# Nanobody variants against PTS lactose/cellobiose transporter subunit IIA

The starting design is a 118-residue nanobody (VHH) that lies across a helical face of the PTS lactose/cellobiose transporter subunit IIA from Bacillota. All structures and binding effects described here are computed predictions, not experimental results.

Target sequence: MNNLELSSFKIISSVGMAKSSYIEAMNAAEKGNFDLADEKIKEGEKFFSEGHEAHSGLIQQESSGDDIKLSLLLMHAEDQLMSAETIKIMAKEVIKLNNRIQNL

Starting design: ELQLVESGGGLVQAGGSLTVSCAASGFTFSNTMMHWSRQAPGKERELVASIMPGYPPQYADTVKGRFTISRDNAKNTLYLQMNSLKPEDTAMYYCARYDFAGLGVEYWGQGTQVTVSG

Numbering is sequential along each chain and follows no antibody scheme. Residues belong to the binder unless identified as the target's.

Met33 in CDR1 and Ser50, Met52, Tyr55 and Gln58 in CDR2 surround target Phe9. In CDR3, Tyr98 hydrogen-bonds to target His76 and Gln80, while Leu103 rests on target Ile23. The framework also takes part: Arg45 and Leu47 contact target Met17, and Arg45 forms a salt bridge with target Glu24. Each step mutates the running best, initially this design, and is compared with it.

## 1. Tyr98His/Phe100Gln

The predicted effect of Tyr98His/Phe100Gln in CDR3 is neutral, and the starting design stays. Histidine keeps tyrosine's packing against target Ile12 and its hydrogen bond to target His76, but loses the packing on that histidine and the bond to target Gln80. Gln100 contacts target His76 as phenylalanine does. The surviving contacts may be enough to compensate.

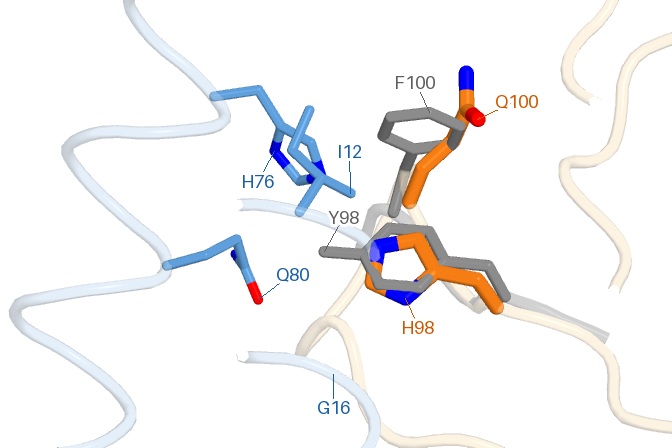
Tyr98His/Phe100Gln, with old side chains in gray, new ones in orange and target Ile12, Gly16, His76 and Gln80 in blue. The close-ups each come from a single predicted structure, whose polar contacts are dashed; some don't hold up in repeat predictions, and the text doesn't count them.

## 2. Tyr55Asn/Leu103Asp

Tyr55Asn/Leu103Asp is predicted to destabilize the complex. In the running best, Tyr55 lies against target Glu5, Phe9 and Leu73, and Leu103 against target Ile23. Short polar or charged side chains probably suit these largely nonpolar contacts poorly, but the variant cannot be placed reliably, and neither mutation is tested alone.

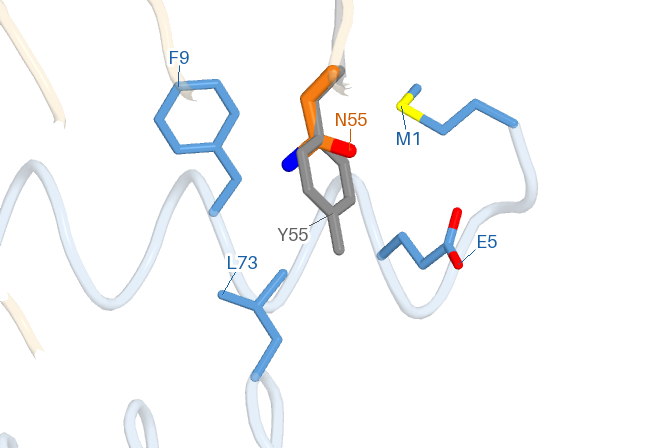
Tyr55Asn, laid onto the earlier design's pose, with target Met1, Glu5, Phe9 and Leu73.

## 3. Leu103Gly

Leu103Gly in CDR3 is predicted to stabilize the complex and becomes the running best. Leucine's contact with target Ile23 disappears, and glycine only grazes target Gly16, Lys19 and Gln80. Elsewhere, Pro56 gains contact with target Leu6, and Tyr98 with target Gly16. In this background, a more flexible loop may let the nanobody settle differently.

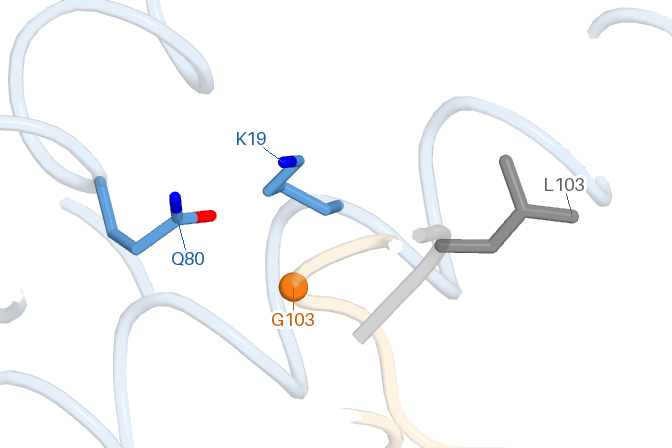
Leu103Gly, with the old binder laid onto the new pose, beside target Lys19 and Gln80.

## 4. Met52Gly/Tyr107Phe

For Met52Gly/Tyr107Phe, the predicted effect is strongly negative. Glycine removes a CDR2 side chain that spans target Phe9 and Leu73, while phenylalanine removes the hydroxyl from a CDR3 ring lying on target Met17. The first is the larger chemical change, but the two effects cannot be separated, and the variant's placement is uncertain.

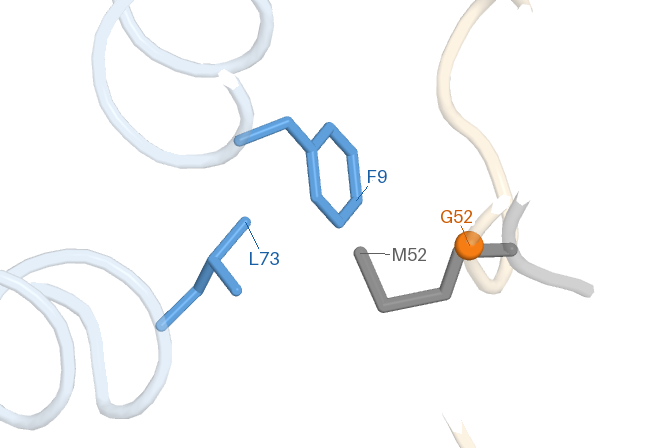
Met52Gly beside target Phe9 and Leu73.

## 5. Met33Leu

Met33Leu in CDR1 is predicted to destabilize the complex. Methionine contacts target Phe9, Ile12 and Ser13. Leucine is also hydrophobic, but it is shorter and branched and may not reach across the same patch. No dependable structure of the variant is available to check this.

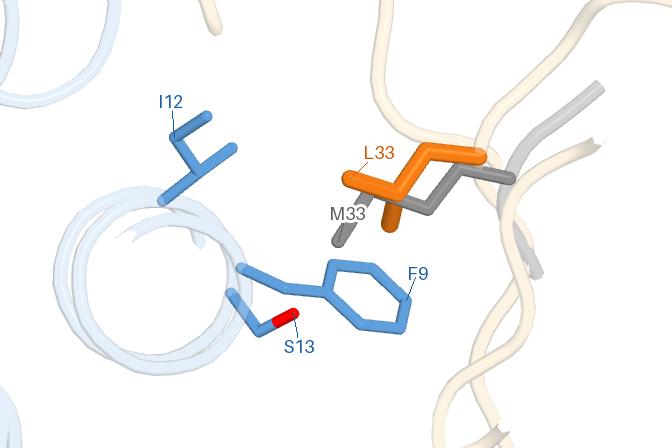
Met33Leu with target Phe9, Ile12 and Ser13.

## 6. Met52Val/Tyr98His

Met52Val/Tyr98His has a negative predicted effect. Met52 normally reaches target Phe9 and Leu73, and Tyr98 covers target Ile12, Gly16 and His76. Both replacements are smaller, so packing may suffer in CDR2, CDR3 or both, although the new contacts cannot be assigned with confidence.

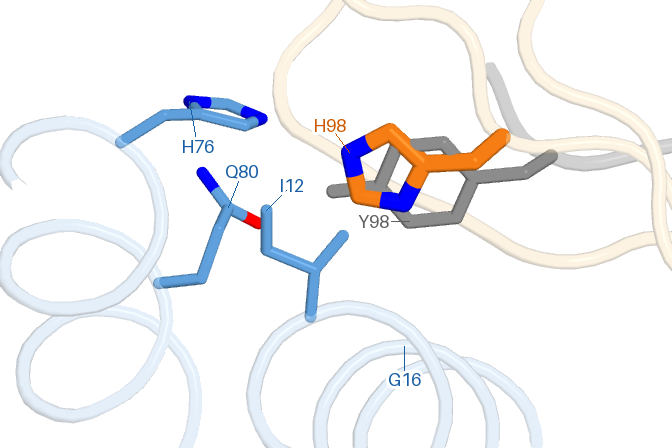
Tyr98His near target Ile12, Gly16, His76 and Gln80.

## 7. Tyr98Leu

The single mutation Tyr98Leu is predicted to destabilize the complex. Leucine still meets target Ile12 and Gly16, but neither packs against target His76 nor hydrogen-bonds to it. Elsewhere, Arg45 loses a backbone hydrogen bond with target Glu43, and Pro56 leaves target Leu6. A ring bearing a polar group seems to suit this partly polar patch better than an aliphatic chain.

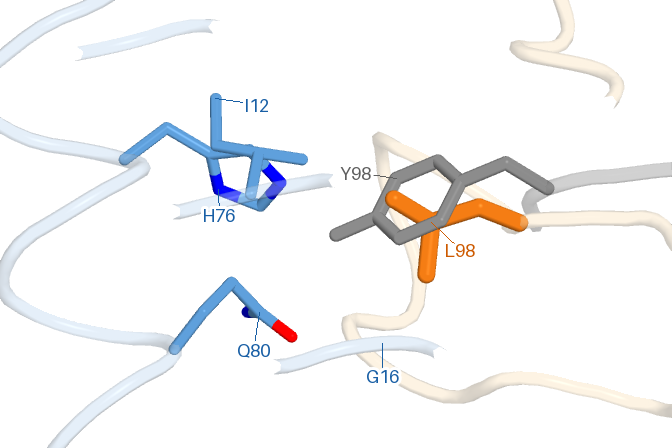
Tyr98Leu with target Ile12, Gly16, His76 and Gln80.

## 8. Ser50Thr/Gly103Leu

Ser50Thr/Gly103Leu leaves predicted stability about the same and is not carried forward. Threonine keeps serine's contact with target Phe9 but lacks its hydrogen bond to target Ser13, and Tyr55 slips off target Phe9. Leu103 regains target Ile23. Since glycine is favored in step 3, the preference at position 103 appears to depend on the rest of the sequence.

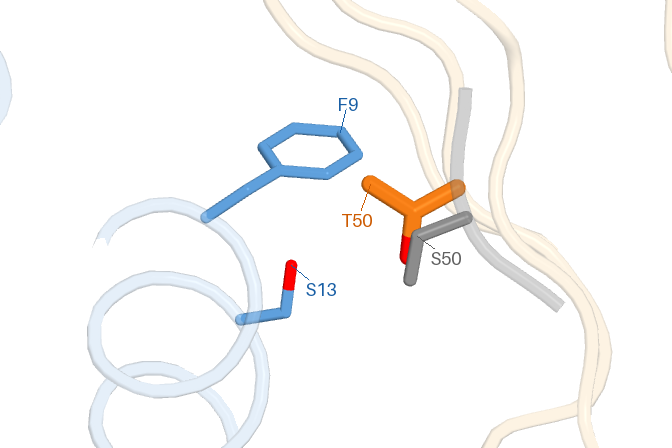
Ser50Thr beside target Phe9 and Ser13.

## 9. Tyr55Leu

The predicted effect of Tyr55Leu in CDR2 is negative. In the running best, tyrosine spreads over target Met1, Glu5, Phe9 and Leu73. The leucine variant has no well-defined position on the target, but the outcome suggests that hydrophobicity alone cannot replace the broad ring and its hydroxyl.

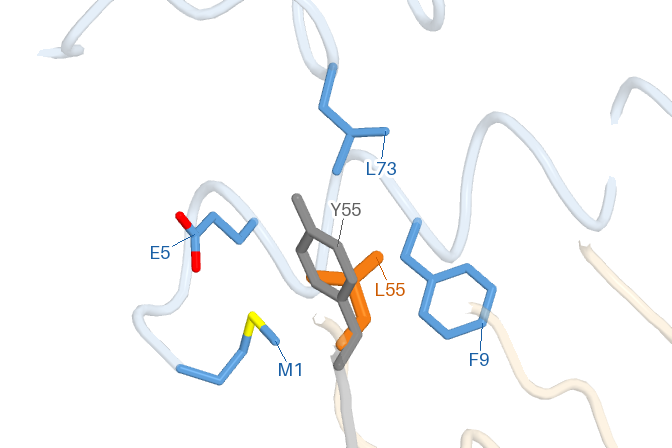
Tyr55Leu, laid onto the earlier design's pose, with target Met1, Glu5, Phe9 and Leu73.

## 10. Tyr55Trp

Tyr55Trp is predicted to destabilize the complex. Tryptophan offers an aromatic surface to the patch around target Phe9 and Leu73, but it is bulkier than tyrosine and places its polar group differently. Its contacts are uncertain. Together with leucine, it suggests that the site prefers tyrosine's particular shape and polarity.

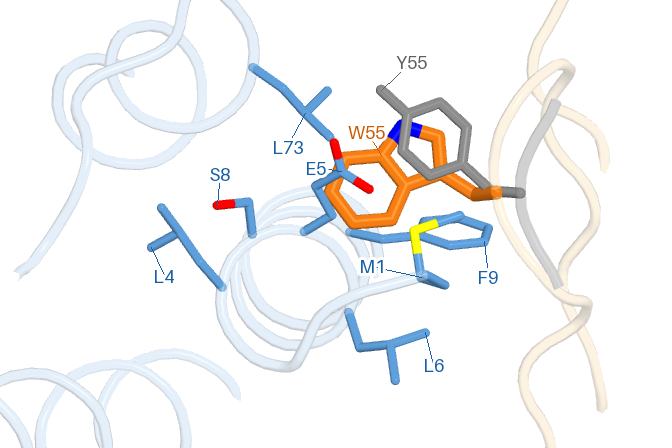
Tyr55Trp, laid onto the earlier design's pose, with target Met1, Leu4, Glu5, Leu6, Ser8, Phe9 and Leu73.

## 11. Tyr98Ser

With Tyr98Ser, the predicted effect is negative. Serine retains a hydroxyl, but is probably too short to cover target Ile12 and Gly16 while bonding to target His76, as tyrosine does. This reading rests on the old contacts, because the variant is not reliably positioned.

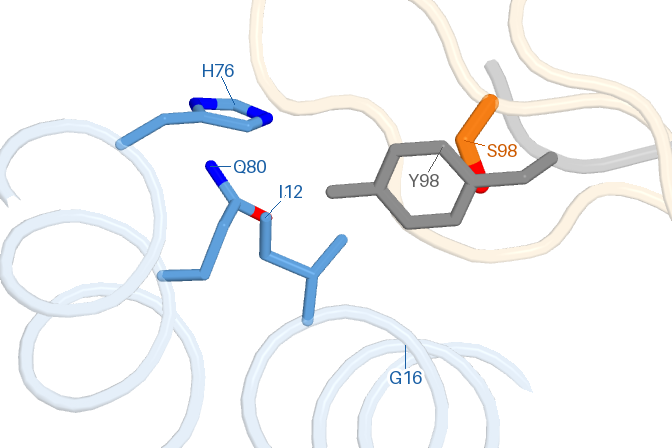
Tyr98Ser near target Ile12, Gly16, His76 and Gln80.

## 12. Met33Leu/Ser50Thr

Met33Leu/Ser50Thr is predicted to destabilize the complex. Both new side chains touch target Phe9, but position 33 loses target Ile12 and Ser13. Target Ser13 also loses its hydrogen bond from position 50 and its contact with Leu47. New CDR3 contacts with target Gly16 and Ile23 apparently do not compensate. The result agrees with that of Met33Leu alone.

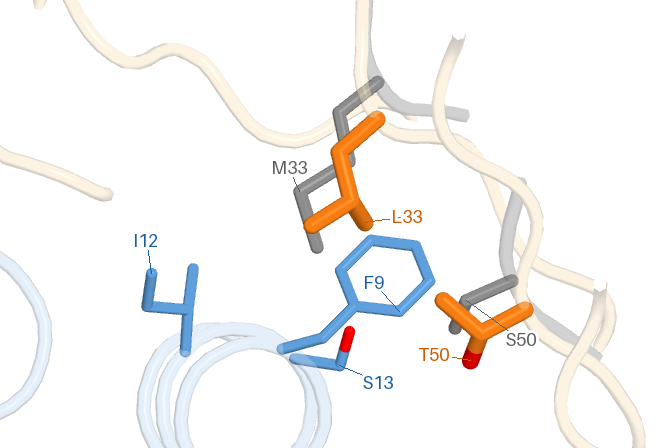
Met33Leu/Ser50Thr with target Phe9, Ile12 and Ser13.

## 13. Tyr98His/Glu106Leu

Tyr98His/Glu106Leu in CDR3 is predicted to stabilize the complex greatly and becomes the running best. Glu106 has no persistent target contact, whereas leucine lies against target Gly16, Met17 and Ser20. His98 keeps only target Ile12 from tyrosine's partners. Phe100 gains target Ile12 and Leu73, and framework Glu44 gains target Lys46, although Met52 loses target Leu73.

Having no side chain, target Gly16 leaves an open patch of helix that leucine could plausibly cover. Neither mutation is tested alone, however, so the gain belongs to the pair.

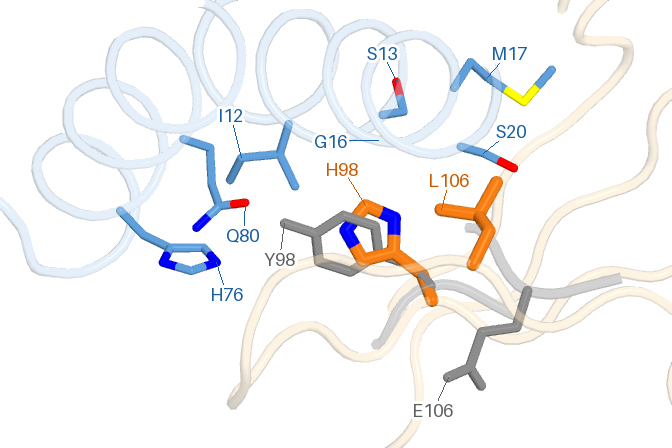
Tyr98His/Glu106Leu with target Ile12, Ser13, Gly16, Met17, Ser20, His76 and Gln80.

## 14. Tyr55Trp/Pro56Trp

The predicted effect of Tyr55Trp/Pro56Trp is strongly negative. Both original residues touch target Met1, and Tyr55 also covers target Glu5, Phe9 and Leu73. Adjacent tryptophans may crowd this site, and losing proline may loosen the CDR2 turn, but the variant yields no trustworthy arrangement to confirm either idea.

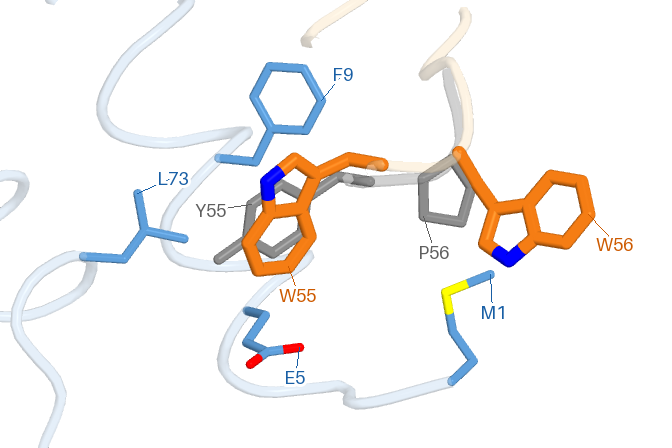
Tyr55Trp/Pro56Trp beside target Met1, Glu5, Phe9 and Leu73.

## 15. Gly102Gln

Gly102Gln in CDR3 has a neutral predicted effect, so the running best stays. Glycine only brushes target Gln80, and glutamine finds no lasting partner. Met52 regains target Leu73, while Phe100 loses both that residue and a backbone hydrogen bond with target His76, and Leu106 loses target Ser20. The added side chain is probably tolerated because it lies outside the packed interface.

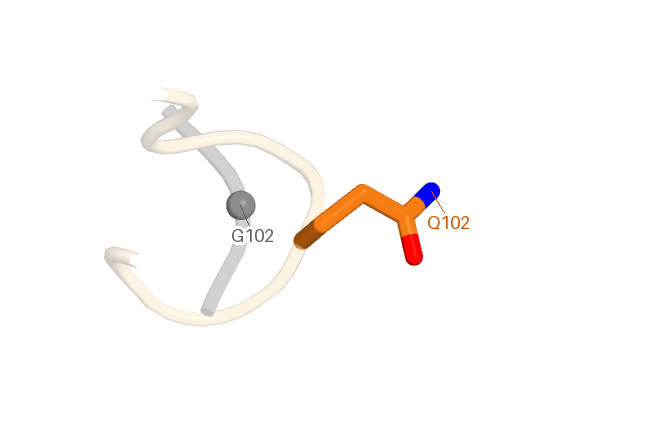
Gly102Gln, with no target residue close enough to be drawn.

## 16. Phe100Gln/Gly103Leu

Phe100Gln/Gly103Leu is predicted to stabilize the complex, and both mutations join the running best. Phenylalanine packs against target Ile12, Leu73 and His76, whereas glutamine only skims target Ile12 and His76. Leu103 keeps glycine's backbone hydrogen bond to target Lys19, and Met52 recovers target Leu73. These contacts do not readily explain the gain.

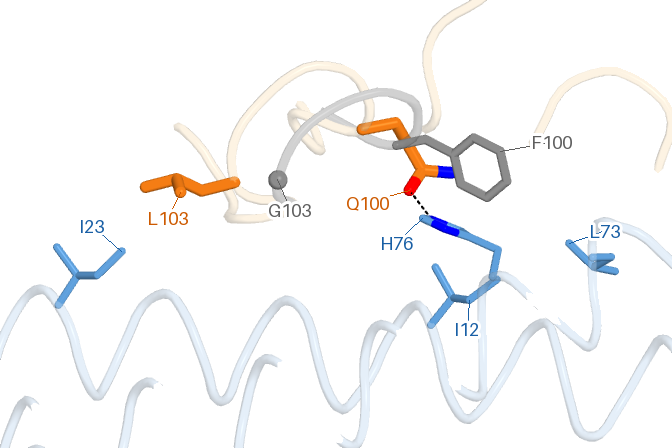
Phe100Gln/Gly103Leu with target Ile12, Ile23, Leu73 and His76.

## 17. Ser50Thr/Met52Val

Ser50Thr/Met52Val in CDR2 has a negative predicted effect. Position 50 leaves target Phe9 and makes only slight contact with target Ser13. Val52 keeps target Phe9 but falls short of target Leu73. Met33 and Gln58 also lose target Phe9, and Tyr55 loses target Leu73, suggesting that the two β-branched residues together disturb the whole cluster.

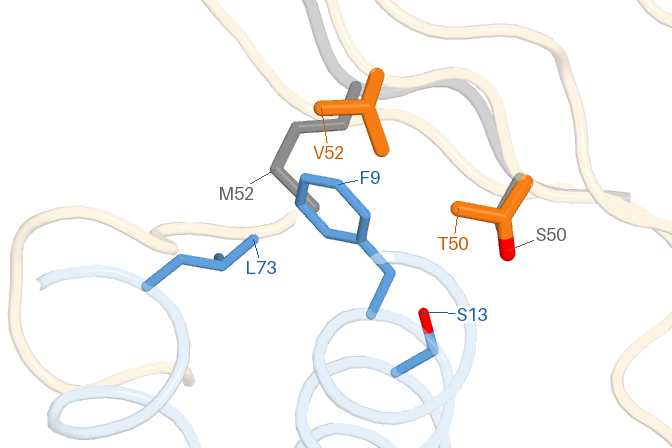
Ser50Thr/Met52Val beside target Phe9, Ser13 and Leu73.

## 18. Ser50Asn/Tyr55Phe

Ser50Asn/Tyr55Phe is predicted to destabilize the complex severely. Phenylalanine retains tyrosine's packing partners, and asparagine keeps target Phe9 while adding a hydrogen bond to target Ser13, so the local contacts do not explain the drop. Changes farther away may contribute: although His35 gains target Met17, Arg45 loses it, Leu47 loses target Ser13, and Met52 loses target Leu73.

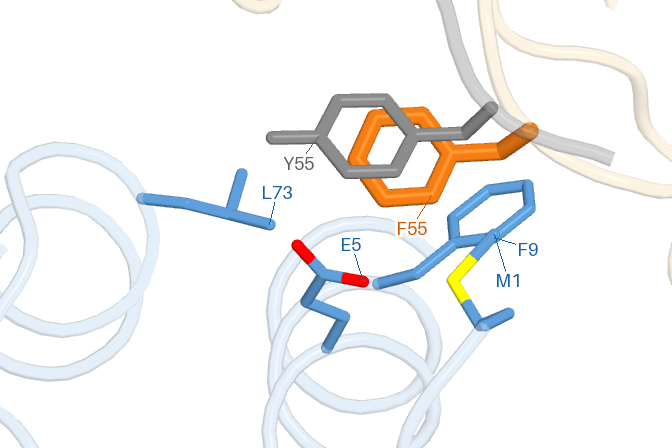
Tyr55Phe with target Met1, Glu5, Phe9 and Leu73.

## 19. His35Ser/Gly104Trp

For His35Ser/Gly104Trp, the predicted effect is strongly negative. His35 in CDR1 rests on target Ser13, and Gly104 in CDR3 lightly touches target Gly16, Lys19 and Gln80. Serine may leave a gap, and tryptophan may not fit where glycine sits. With the variant's binding geometry unresolved, either or both could be responsible.

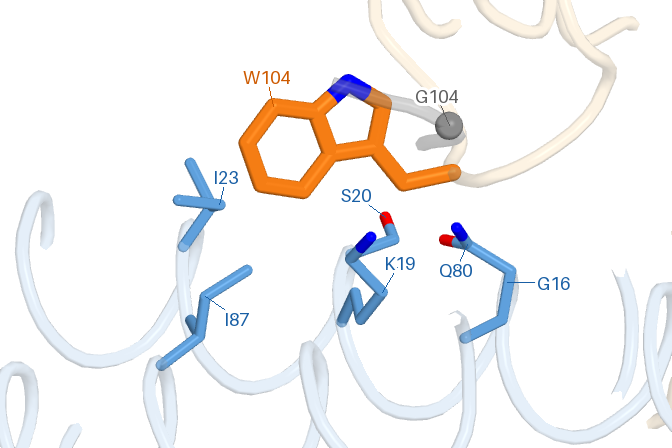
Gly104Trp near target Gly16, Lys19, Ser20, Ile23, Gln80 and Ile87.

## The overall best design

The best design is the variant from step 16: ELQLVESGGGLVQAGGSLTVSCAASGFTFSNTMMHWSRQAPGKERELVASIMPGYPPQYADTVKGRFTISRDNAKNTLYLQMNSLKPEDTAMYYCARHDQAGLGVLYWGQGTQVTVSG

It differs from the start by Tyr98His/Phe100Gln/Glu106Leu, since position 103 has returned to leucine. Its complex is predicted to be much more stable than the starting one, and its interface is modelled with confidence.

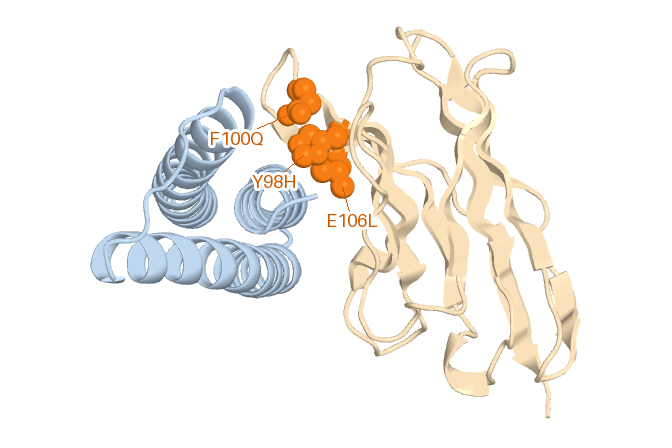
The final complex, with the target in pale blue, the binder in pale orange and side chains that differ from the start as orange spheres.

## What this target wants from a binder

Around target Phe9 and Leu73, the predictions favor long, flexible methionines at binder positions 33 and 52, tyrosine at 55 and a small serine at 50. Threonine at 50 is tolerated in only one of its pairings. His35 and Leu47 cover target Ser13. Framework Glu44 forms a salt bridge with target Lys46, and Arg45 with target Glu24 and Glu43, although no step tests these charges.

In CDR3, the predictions favor a ring with a polar group at 98, tyrosine or histidine, against target Ile12. The largest predicted gain pairs His98 with a hydrophobic Leu106 over target Gly16 and Met17. Preferences at 100 and 103 appear to depend on context, with glutamine and leucine favored together in the final background, and position 102 tolerates glutamine.

The predictions argue against shortening or branching the methionines, replacing Tyr55, or putting leucine or serine at 98. Tryptophan at 56 or 104 and serine at 35 are also best avoided, though the evidence there, as at 52, comes only from paired mutations.